# Side-chain changes in a minibinder against a bacterial 8-oxo-dGTP diphosphatase

Target, a bacterial 8-oxo-dGTP diphosphatase: MENGKLRICEEFEKLNIPHWIKPTPFLTVDGIVKIFAPEFKGIVLIKRKNPPLGFALPGGFVDYGENVENALKREMKEEINLDVKIEKLLGVYSNPNRDPRMHTASAVFVCSANALPKAGDDAKETFVFKLEDIPFKELVFDHSTILKDFISMI

Starting minibinder, 89 residues: GLKELEKEIKKKVEKVAEKYKGKDRKKSRDEIVKVLKKFLEENAEKYTFVELMQIIIDVLEAVLGGDIPLYATVFNIVLLYAVKIFYGH

Predicted structure:
Amino acid sequence: MENGKLRICEEFEKLNIPHWIKPTPFLTVDGIVKIFAPEFKGIVLIKRKNPPLGFALPGGFVDYGENVENALKREMKEEINLDVKIEKLLGVYSNPNRDPRMHTASAVFVCSANALPKAGDDAKETFVFKLEDIPFKELVFDHSTILKDFISMI
Amino acid sequence: GLKELEKEIKKKVEKVAEKYKGKDRKKSRDEIVKVLKKFLEENAEKYTFVELMQIIIDVLEAVLGGDIPLYATVFNIVLLYAVKIFYGH
Repeated sequence: MENGKLRICEEFEKLNIPHWIKPTPFLTVDGIVKIFAPEFKGIVLIKRKNPPLGFALPGGFVDYGENVENALKREMKEEINLDVKIEKLLGVYSNPNRDPRMHTASAVFVCSANALPKAGDDAKETFVFKLEDIPFKELVFDHSTILKDFISMI
Repeated sequence: GLKELEKEIKKKVEKVAEKYKGKDRKKSRDEIVKVLKKFLEENAEKYTFVELMQIIIDVLEAVLGGDIPLYATVFNIVLLYAVKIFYGH
């Protein structure tokens, strides 16, 4: 992947979509998952296998008929095999260029779990980082901004 | 080819749409979505995102063009599914 836009934006432009369908961003969720075992150990990041390559918060798309809280819990089970407790909505991150693949907005939740993450069958490598060890320069999407916001509020 | 593939999926979508015409709108939506998701799964390794999604657009226009809310809902569900197949999180 180049540092520019991903090809999926160009693929959308090739479709003859009816004019009455209004383009909207896809809704996603991401989790800042705090690990306690029994004391705070850090937050969970995944290492992506597909572009954009780097570290990311665990998360994914919200499915039709699914609210954001259920999407977040489903994605945490799928990506890091944890049943998380949602503590709060940190915010909605909606810069049109935040996702180089397509226009997305993310509802970002602060969560906790009392177990270490495990990769599932679709396994992405998972890591628990102490706050001082967060690899900000290796984060993709707008996740460096999100984590800086989180740290500033604690 | 693509034209034969389009004819085949159009027939399947027409059959489901006619079966539930004037009946449960949620059931109609879910069954059409099911057919189109399977179509994507079966053909994603052979055809591109644009090729398959354009077929789906053309079929939805032909079969559901008179029912904008149903068309729009089915399209949005299926579009996200295609994005997941071809471009994943």

The site ran from a target helix (Ile8, Glu11, Phe12, Lys14) through a loop stretch (Leu15 to Pro25) to the strand residues Phe26 and Phe61, with Asp63, Tyr64, Arg101 and Met102 in loops. The binder met it mainly with helices 3 and 4.

All structures and binding effects here were computed, and none was measured. Each design was compared with the template, meaning the best sequence up to that point, and every change was made in the binder.

## Helix 2 and the target's Tyr64

The first design had glutamate in place of Arg29, which only grazed the target's Tyr64. The change was predicted to be neutral. Glu29 made no lasting contact, and binder Ile57 slipped off the target's Asn16. Such a marginal position apparently accepted either charge.

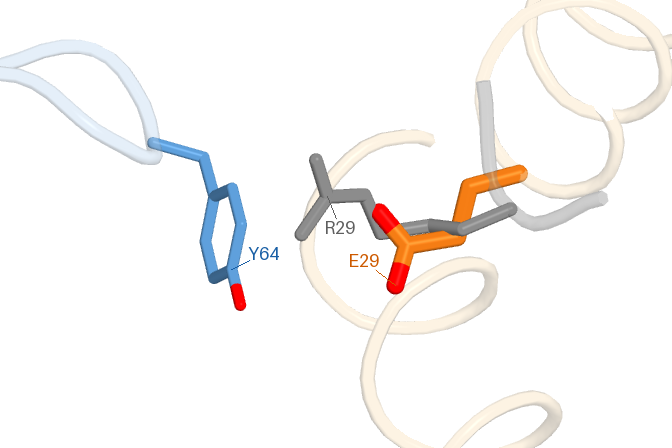
Glutamate in place of Arg29 near the target's Tyr64, with the old side chain gray, the new one orange and the target blue. Here and below, any dashes link polar atoms that lie close in one sampled model; a bond that most other predictions lack is treated as absent in the text.

## Helices 3 and 4 along the target surface

Alanine in place of Ile57 came together with glutamate in place of Phe75. The isoleucine had rested on the target's Leu15 and Asn16, the phenylalanine on its Ile17 and Ile21. This pair was predicted to be damaging, and no reliable binding arrangement emerged. Shrinking one hydrophobic side chain and putting a charge against two isoleucines could each have hurt.

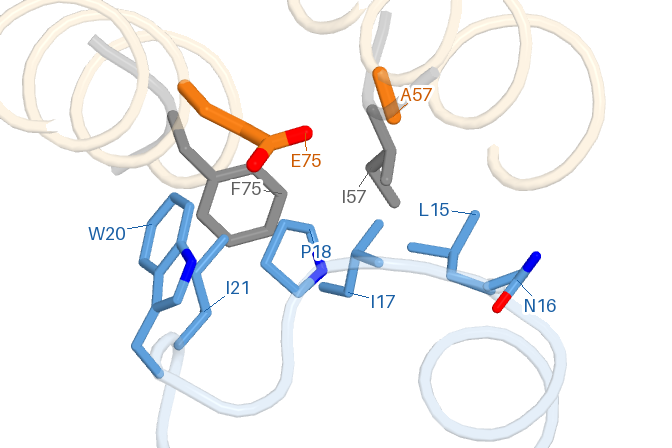
Alanine in place of Ile57 and glutamate in place of Phe75, with the target's Leu15 to Pro18, Trp20 and Ile21.

Another design combined leucine in place of Ile57, again at the target's Leu15 and Asn16, with methionine in place of Lys84, which lay against target Phe61 and formed a salt bridge with Asp63. It ranked lower, and the binder could not be placed with confidence. Methionine cannot form that salt bridge and leucine branches differently from isoleucine, so either might have been responsible.

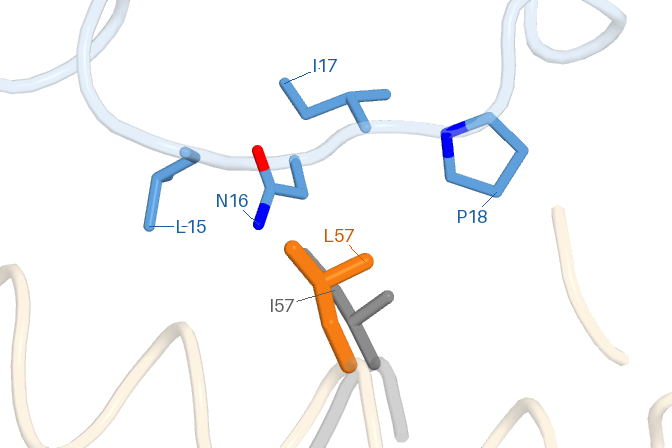
Leucine in place of Ile57, beside the target's Leu15, Asn16, Ile17 and Pro18.

Aspartate in place of Tyr81 altered a helix 4 residue with no persistent target contact. It was predicted to be tolerated, and the template stayed as it was. The aspartate did not engage the target either, which probably explained why so different a side chain passed unnoticed.

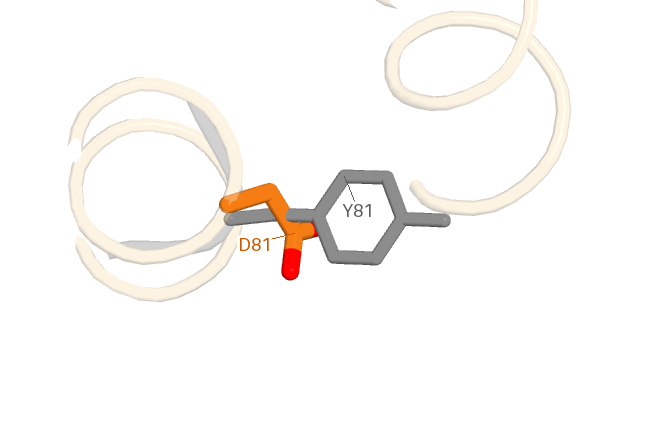
Aspartate in place of Tyr81, with no target residue near enough to draw.

Glutamine in place of Phe49 removed a ring that sat against Glu11 and Phe12 of the target helix. The change was predicted to diminish binding, and the complex became uncertain. A polar amide was presumably a poor substitute for a broad nonpolar face next to another aromatic ring.

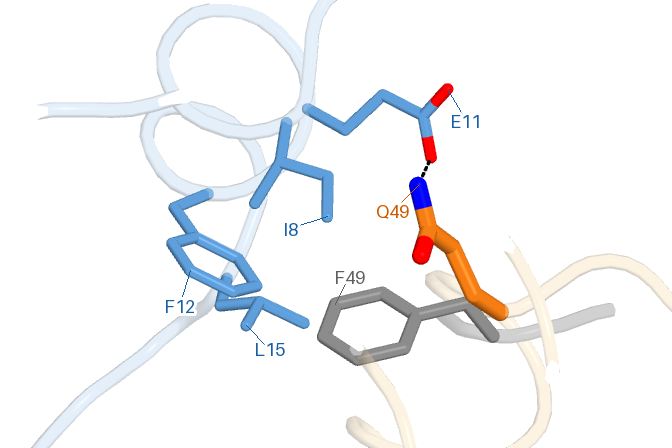
Glutamine in place of Phe49, facing the target's Ile8, Glu11, Phe12 and Leu15.

Isoleucine in place of Phe75 was tested alone, at the contact with the target's Ile17 and Ile21. The predicted effect was deleterious, with no dependable docked structure. Since isoleucine is also hydrophobic, the position seemed to need the ring's size or flat shape as well.

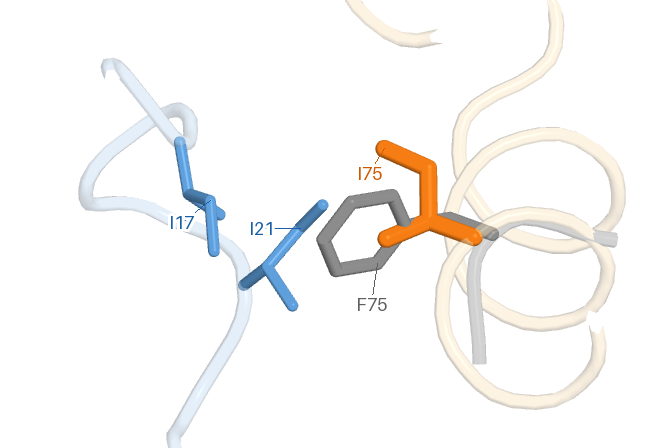
Isoleucine in place of Phe75, next to the target's Ile17 and Ile21.

## Around the target's Trp20, and the binder's C-terminal end

Methionine in place of Tyr71 exchanged a ring lying on the target's Pro18 and Trp20 for a flexible chain. The design ranked about level with the template. Met71 kept only Trp20, while binder Ile57 reached target Pro18 and Ile21, and binder Leu60 reached Trp20. Binder residues 49, 57 and 75 lost their contacts with target Phe12, Asn16 and Ile17, respectively, so gains and losses may have canceled.

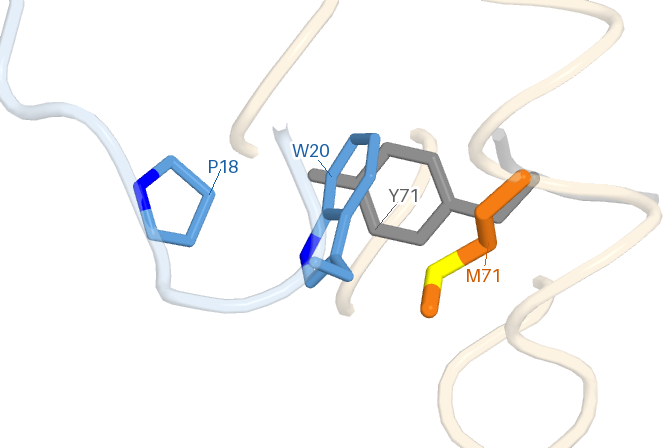
Methionine in place of Tyr71, with the target's Pro18 and Trp20.

At the C-terminus, aspartate went in place of His89, which brushed the target's Arg48, Gly59, Glu79, Arg101 and Lys124. The prediction was neutral, even though Asp89 formed salt bridges with Arg48 and Arg101. Ion pairs at a mobile chain end often barely repay the cost of shedding water, which may have applied here.

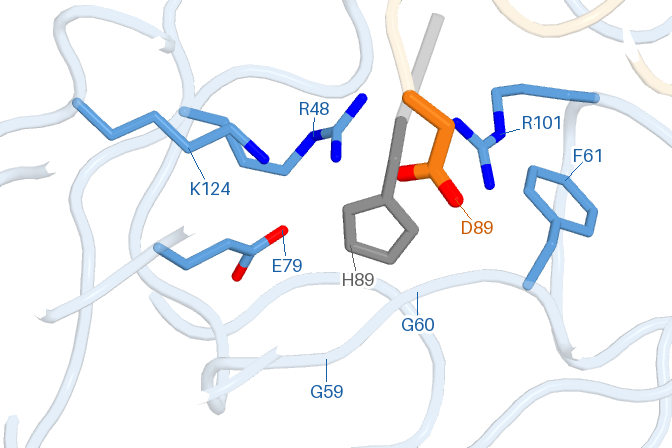
Aspartate in place of His89, among target residues including Arg48, Phe61, Arg101 and Lys124.

Arginine in place of Ile68 changed another residue resting on the target's Trp20. This was predicted to boost binding, and the design became the template. Arg68 stayed on Trp20, and binder Tyr71 gained a contact with target Ile21. Arginine can lay its long chain and flat, positive tip over an indole ring, so a cation–π interaction was a plausible reason.

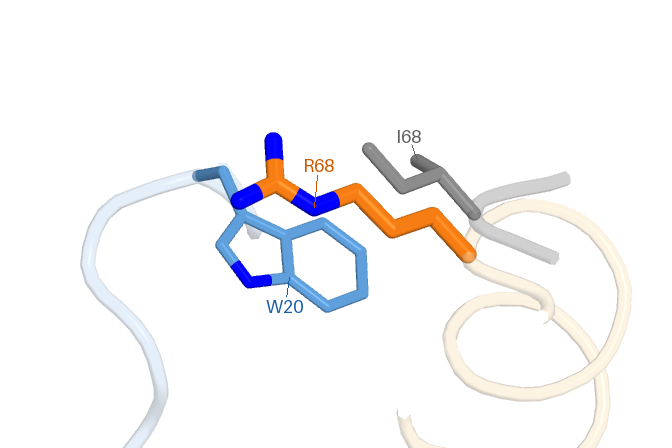
Arginine in place of Ile68, beside the target's Trp20.

On that template, isoleucine in place of Phe75 was paired with tryptophan in place of Tyr87. The old residues touched the target's Ile17 and Ile21, and its Ile8, respectively. The combination ranked lower. Trp87 covered target Ile8 and Glu11, but Ile75 only skimmed Pro18 and Ile21, and binder Ala72 took over Tyr71's contact with Ile21. Isoleucine at 75 had already ranked lower alone, making it the likelier cause.

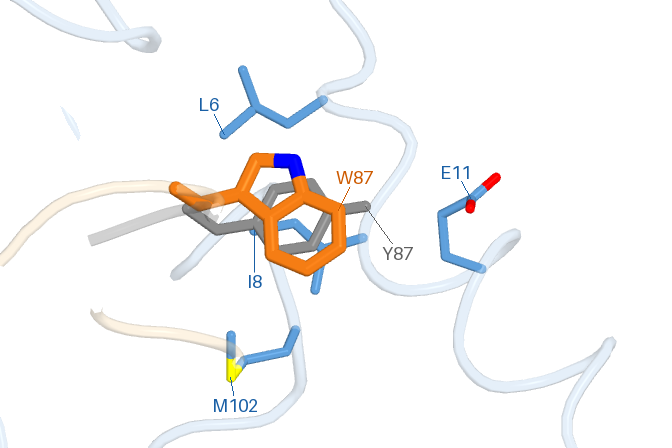
Tryptophan in place of Tyr87, with the target's Leu6, Ile8, Glu11 and Met102.

## Helix 4 and the target's Pro18 to Phe26

The next design carried phenylalanine in place of Tyr71, which lay across the target's Pro18, Trp20 and Ile21, and arginine in place of Asn76, which hardly reached Ile21. Together they were predicted to be advantageous, and both entered the template. Phe71 kept the same partners, although binder Ala72 left Trp20. Arg76 hydrogen-bonded to the backbone of target Thr24 and Pro25 and to Thr24 itself, and leaned on Thr24 and Phe26. Its reach and hydrogen-bond donors suited a loop with available backbone oxygens, but neither change was tested alone.

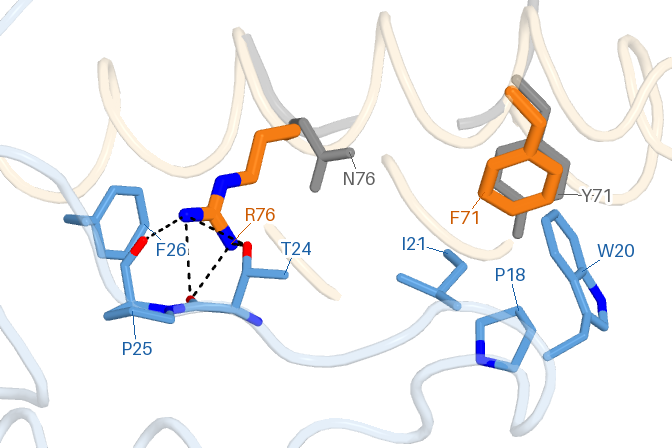
Phenylalanine in place of Tyr71 and arginine in place of Asn76, with the target's Pro18, Trp20, Ile21 and Thr24 to Phe26.

## The target helix

Phenylalanine in place of Tyr87 deleted the hydroxyl from a residue that touched the target's Ile8 and, in this template, hydrogen-bonded to its Glu11. The change was predicted to be tolerated but was not carried forward. Phe87 sat against both residues, suggesting that the hydrogen bond had added little.

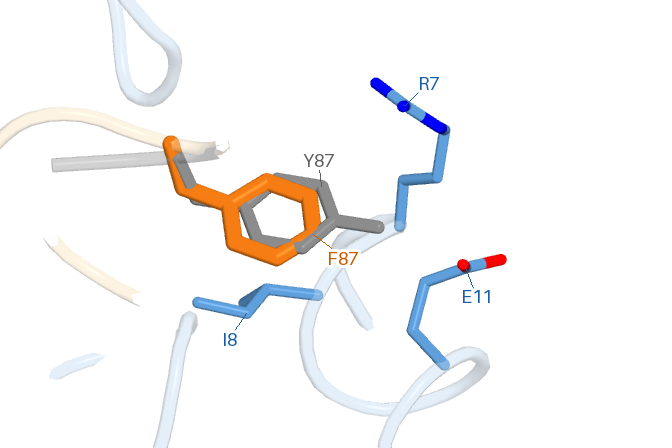
Phenylalanine in place of Tyr87, near the target's Arg7, Ile8 and Glu11.

On helix 3, leucine in place of Phe49 accompanied tyrosine in place of Val50. Phe49 had contacted the target's Glu11 and Phe12, and Val50 its Glu11, Lys14 and Leu15. Binding was predicted to diminish. Leu49 kept its partners, Tyr50 lost Glu11, and binder Lys84 came off target Phe61. Less surface at 49 or extra bulk at 50 could have shifted the fit.

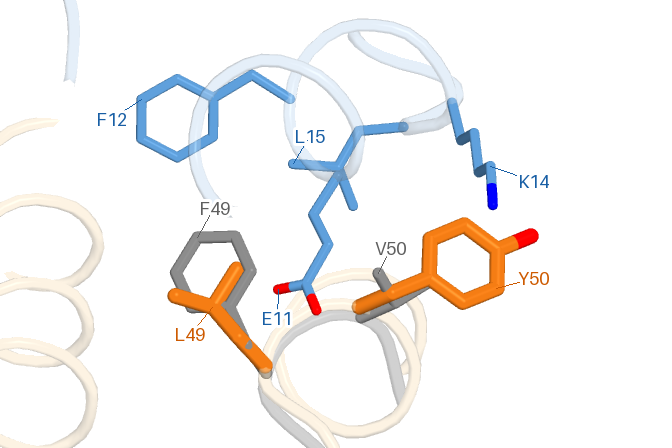
Leucine in place of Phe49 and tyrosine in place of Val50, against the target's Glu11, Phe12, Lys14 and Leu15.

## The target's Trp20 and Arg48

Glutamate in place of Arg68 reversed the charge lying on the target's Trp20. This design ranked below the template. Glu68 still touched Trp20, and binder His89 picked up target Gly60, so lost contacts did not explain the result. It did fit the cation–π idea, because an electron-rich ring face favors a positive neighbor over a carboxylate.

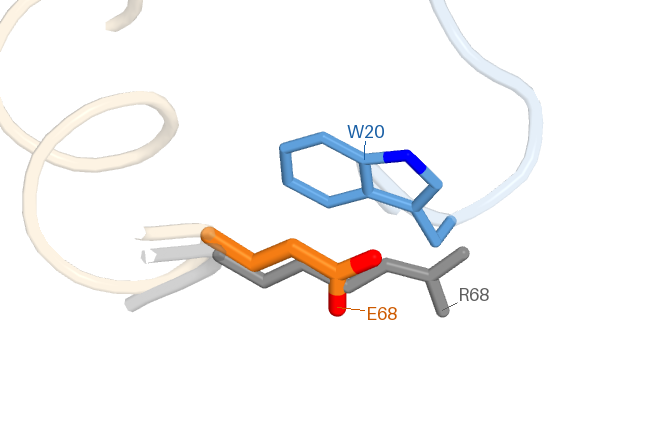
Glutamate in place of Arg68, beside the target's Trp20.

Threonine was then put in place of His89, which in this template only glanced off the target's Arg48, Asn50 and Lys124. The change was predicted to be beneficial and joined the template. Thr89 hydrogen-bonded through its backbone to Arg48 and settled against target Phe61. A compact side chain with a methyl group may have seated the chain end better than histidine or, in the earlier template, aspartate.

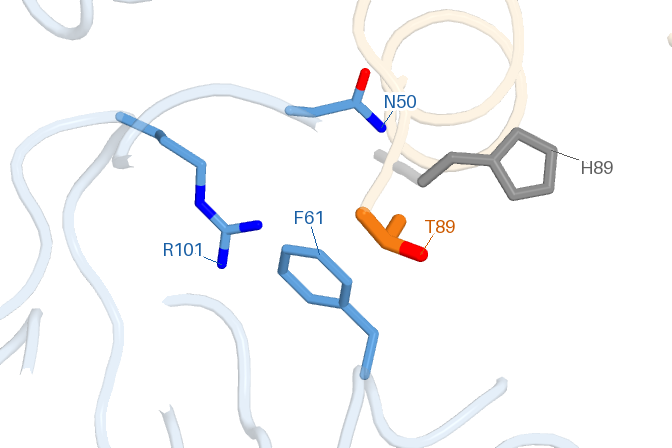
Threonine in place of His89, with the target's Asn50, Phe61 and Arg101.

## The hydrophobic faces of helices 3 and 4

Tyrosine in place of Phe71 was combined with alanine in place of Val83. The ring had covered the target's Pro18, Trp20 and Ile21, and the valine its Phe12 and Met102. The pair was predicted to be deleterious. Tyr71 kept those partners, whereas Ala83 scarcely reached target Ile8 and Met102. Among several shifts elsewhere, binder Leu79 lost target Phe26 and binder Gly88 gained a backbone hydrogen bond to target Asn50. A gap at 83 was a reasonable suspect, though the restored hydroxyl could not be excluded.

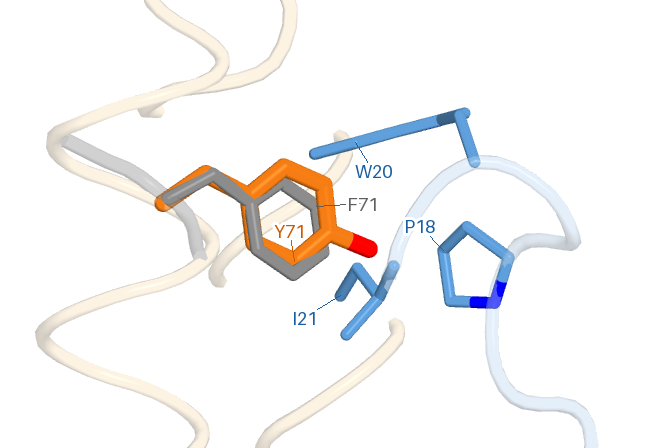
Tyrosine in place of Phe71, over the target's Pro18, Trp20 and Ile21.

Serine in place of Ile57 came with leucine in place of Lys84. Ile57 now spanned the target's Leu15, Asn16 and Ile17, while Lys84 held its Phe61 and Asp63. The design ranked far lower. Ser57 made only faint contact with Asn16 to Pro18, Leu84 kept Phe61 without the salt bridge, and binder Glu61 left target Pro18. Losing both nonpolar bulk and an ion pair probably mattered, in unknown proportions.

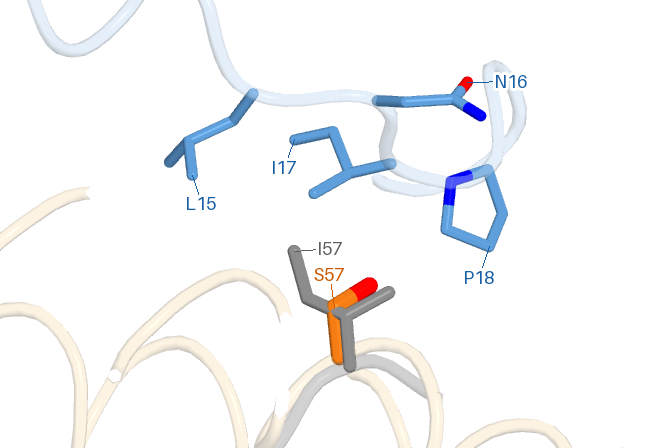
Serine in place of Ile57, beside the target's Leu15, Asn16, Ile17 and Pro18.

Isoleucine in place of Leu80 moved a branch point in a side chain touching the target's Phe26 and Phe61. It was predicted to be severely damaging. Ile80 still met both rings, and binder Phe49 gained target Leu15. However, binder Arg76 lost its hydrogen bond to the backbone of target Thr24, binder Arg29 lost one it had by then formed to target Tyr64, and binder Lys84 came near the like-charged target Arg74. Branching closer to the backbone may have nudged helix 4 out of position.

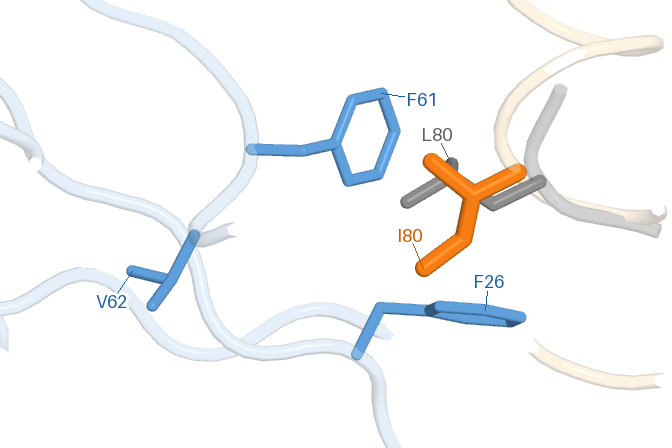
Isoleucine in place of Leu80, with the target's Phe26, Phe61 and Val62.

## What the predictions favored at this site

The best design carried Arg68, Phe71, Arg76 and Thr89. It ranked far higher than the start, with a confidently predicted interface.

Its sequence: GLKELEKEIKKKVEKVAEKYKGKDRKKSRDEIVKVLKKFLEENAEKYTFVELMQIIIDVLEAVLGGDRPLFATVFRIVLLYAVKIFYGT

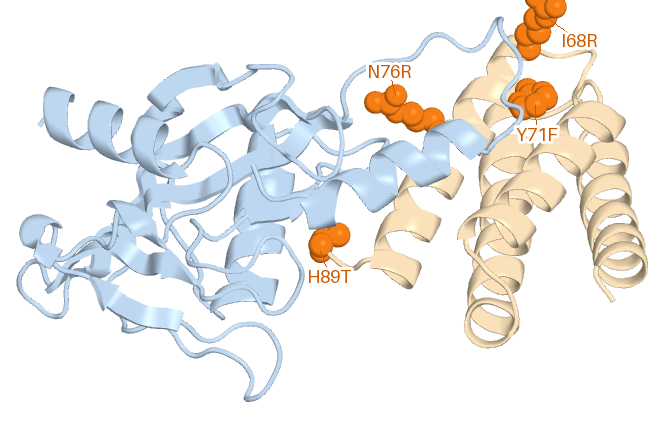
The final complex, with the target pale blue, the binder pale orange and the side chains that differ from the start as orange spheres.

The predictions favored a closely fitted hydrophobic core in the interface: binder Phe49 against the target's Phe12, Phe75 against its Ile17 and Ile21, and Leu80 against its Phe26 and Phe61. They also favored keeping the binder's Val50, Ile57 and Val83, and Lys84 opposite target Asp63, although these were only changed in pairs.

Around that core, the preferred binder residues were arginine at 68 on target Trp20, threonine at 89 by target Arg48 and Phe61, and, as a pair, phenylalanine at 71 with arginine at 76 reaching the backbone of target Thr24 and Pro25. Binder positions 29 and 81 accepted acidic residues, and 87 did not need its hydroxyl.

The changes to avoid, by these predictions, were glutamine at 49, glutamate facing Trp20, and isoleucine at 75 or 80, where a hydrophobic side chain of a different shape was not enough.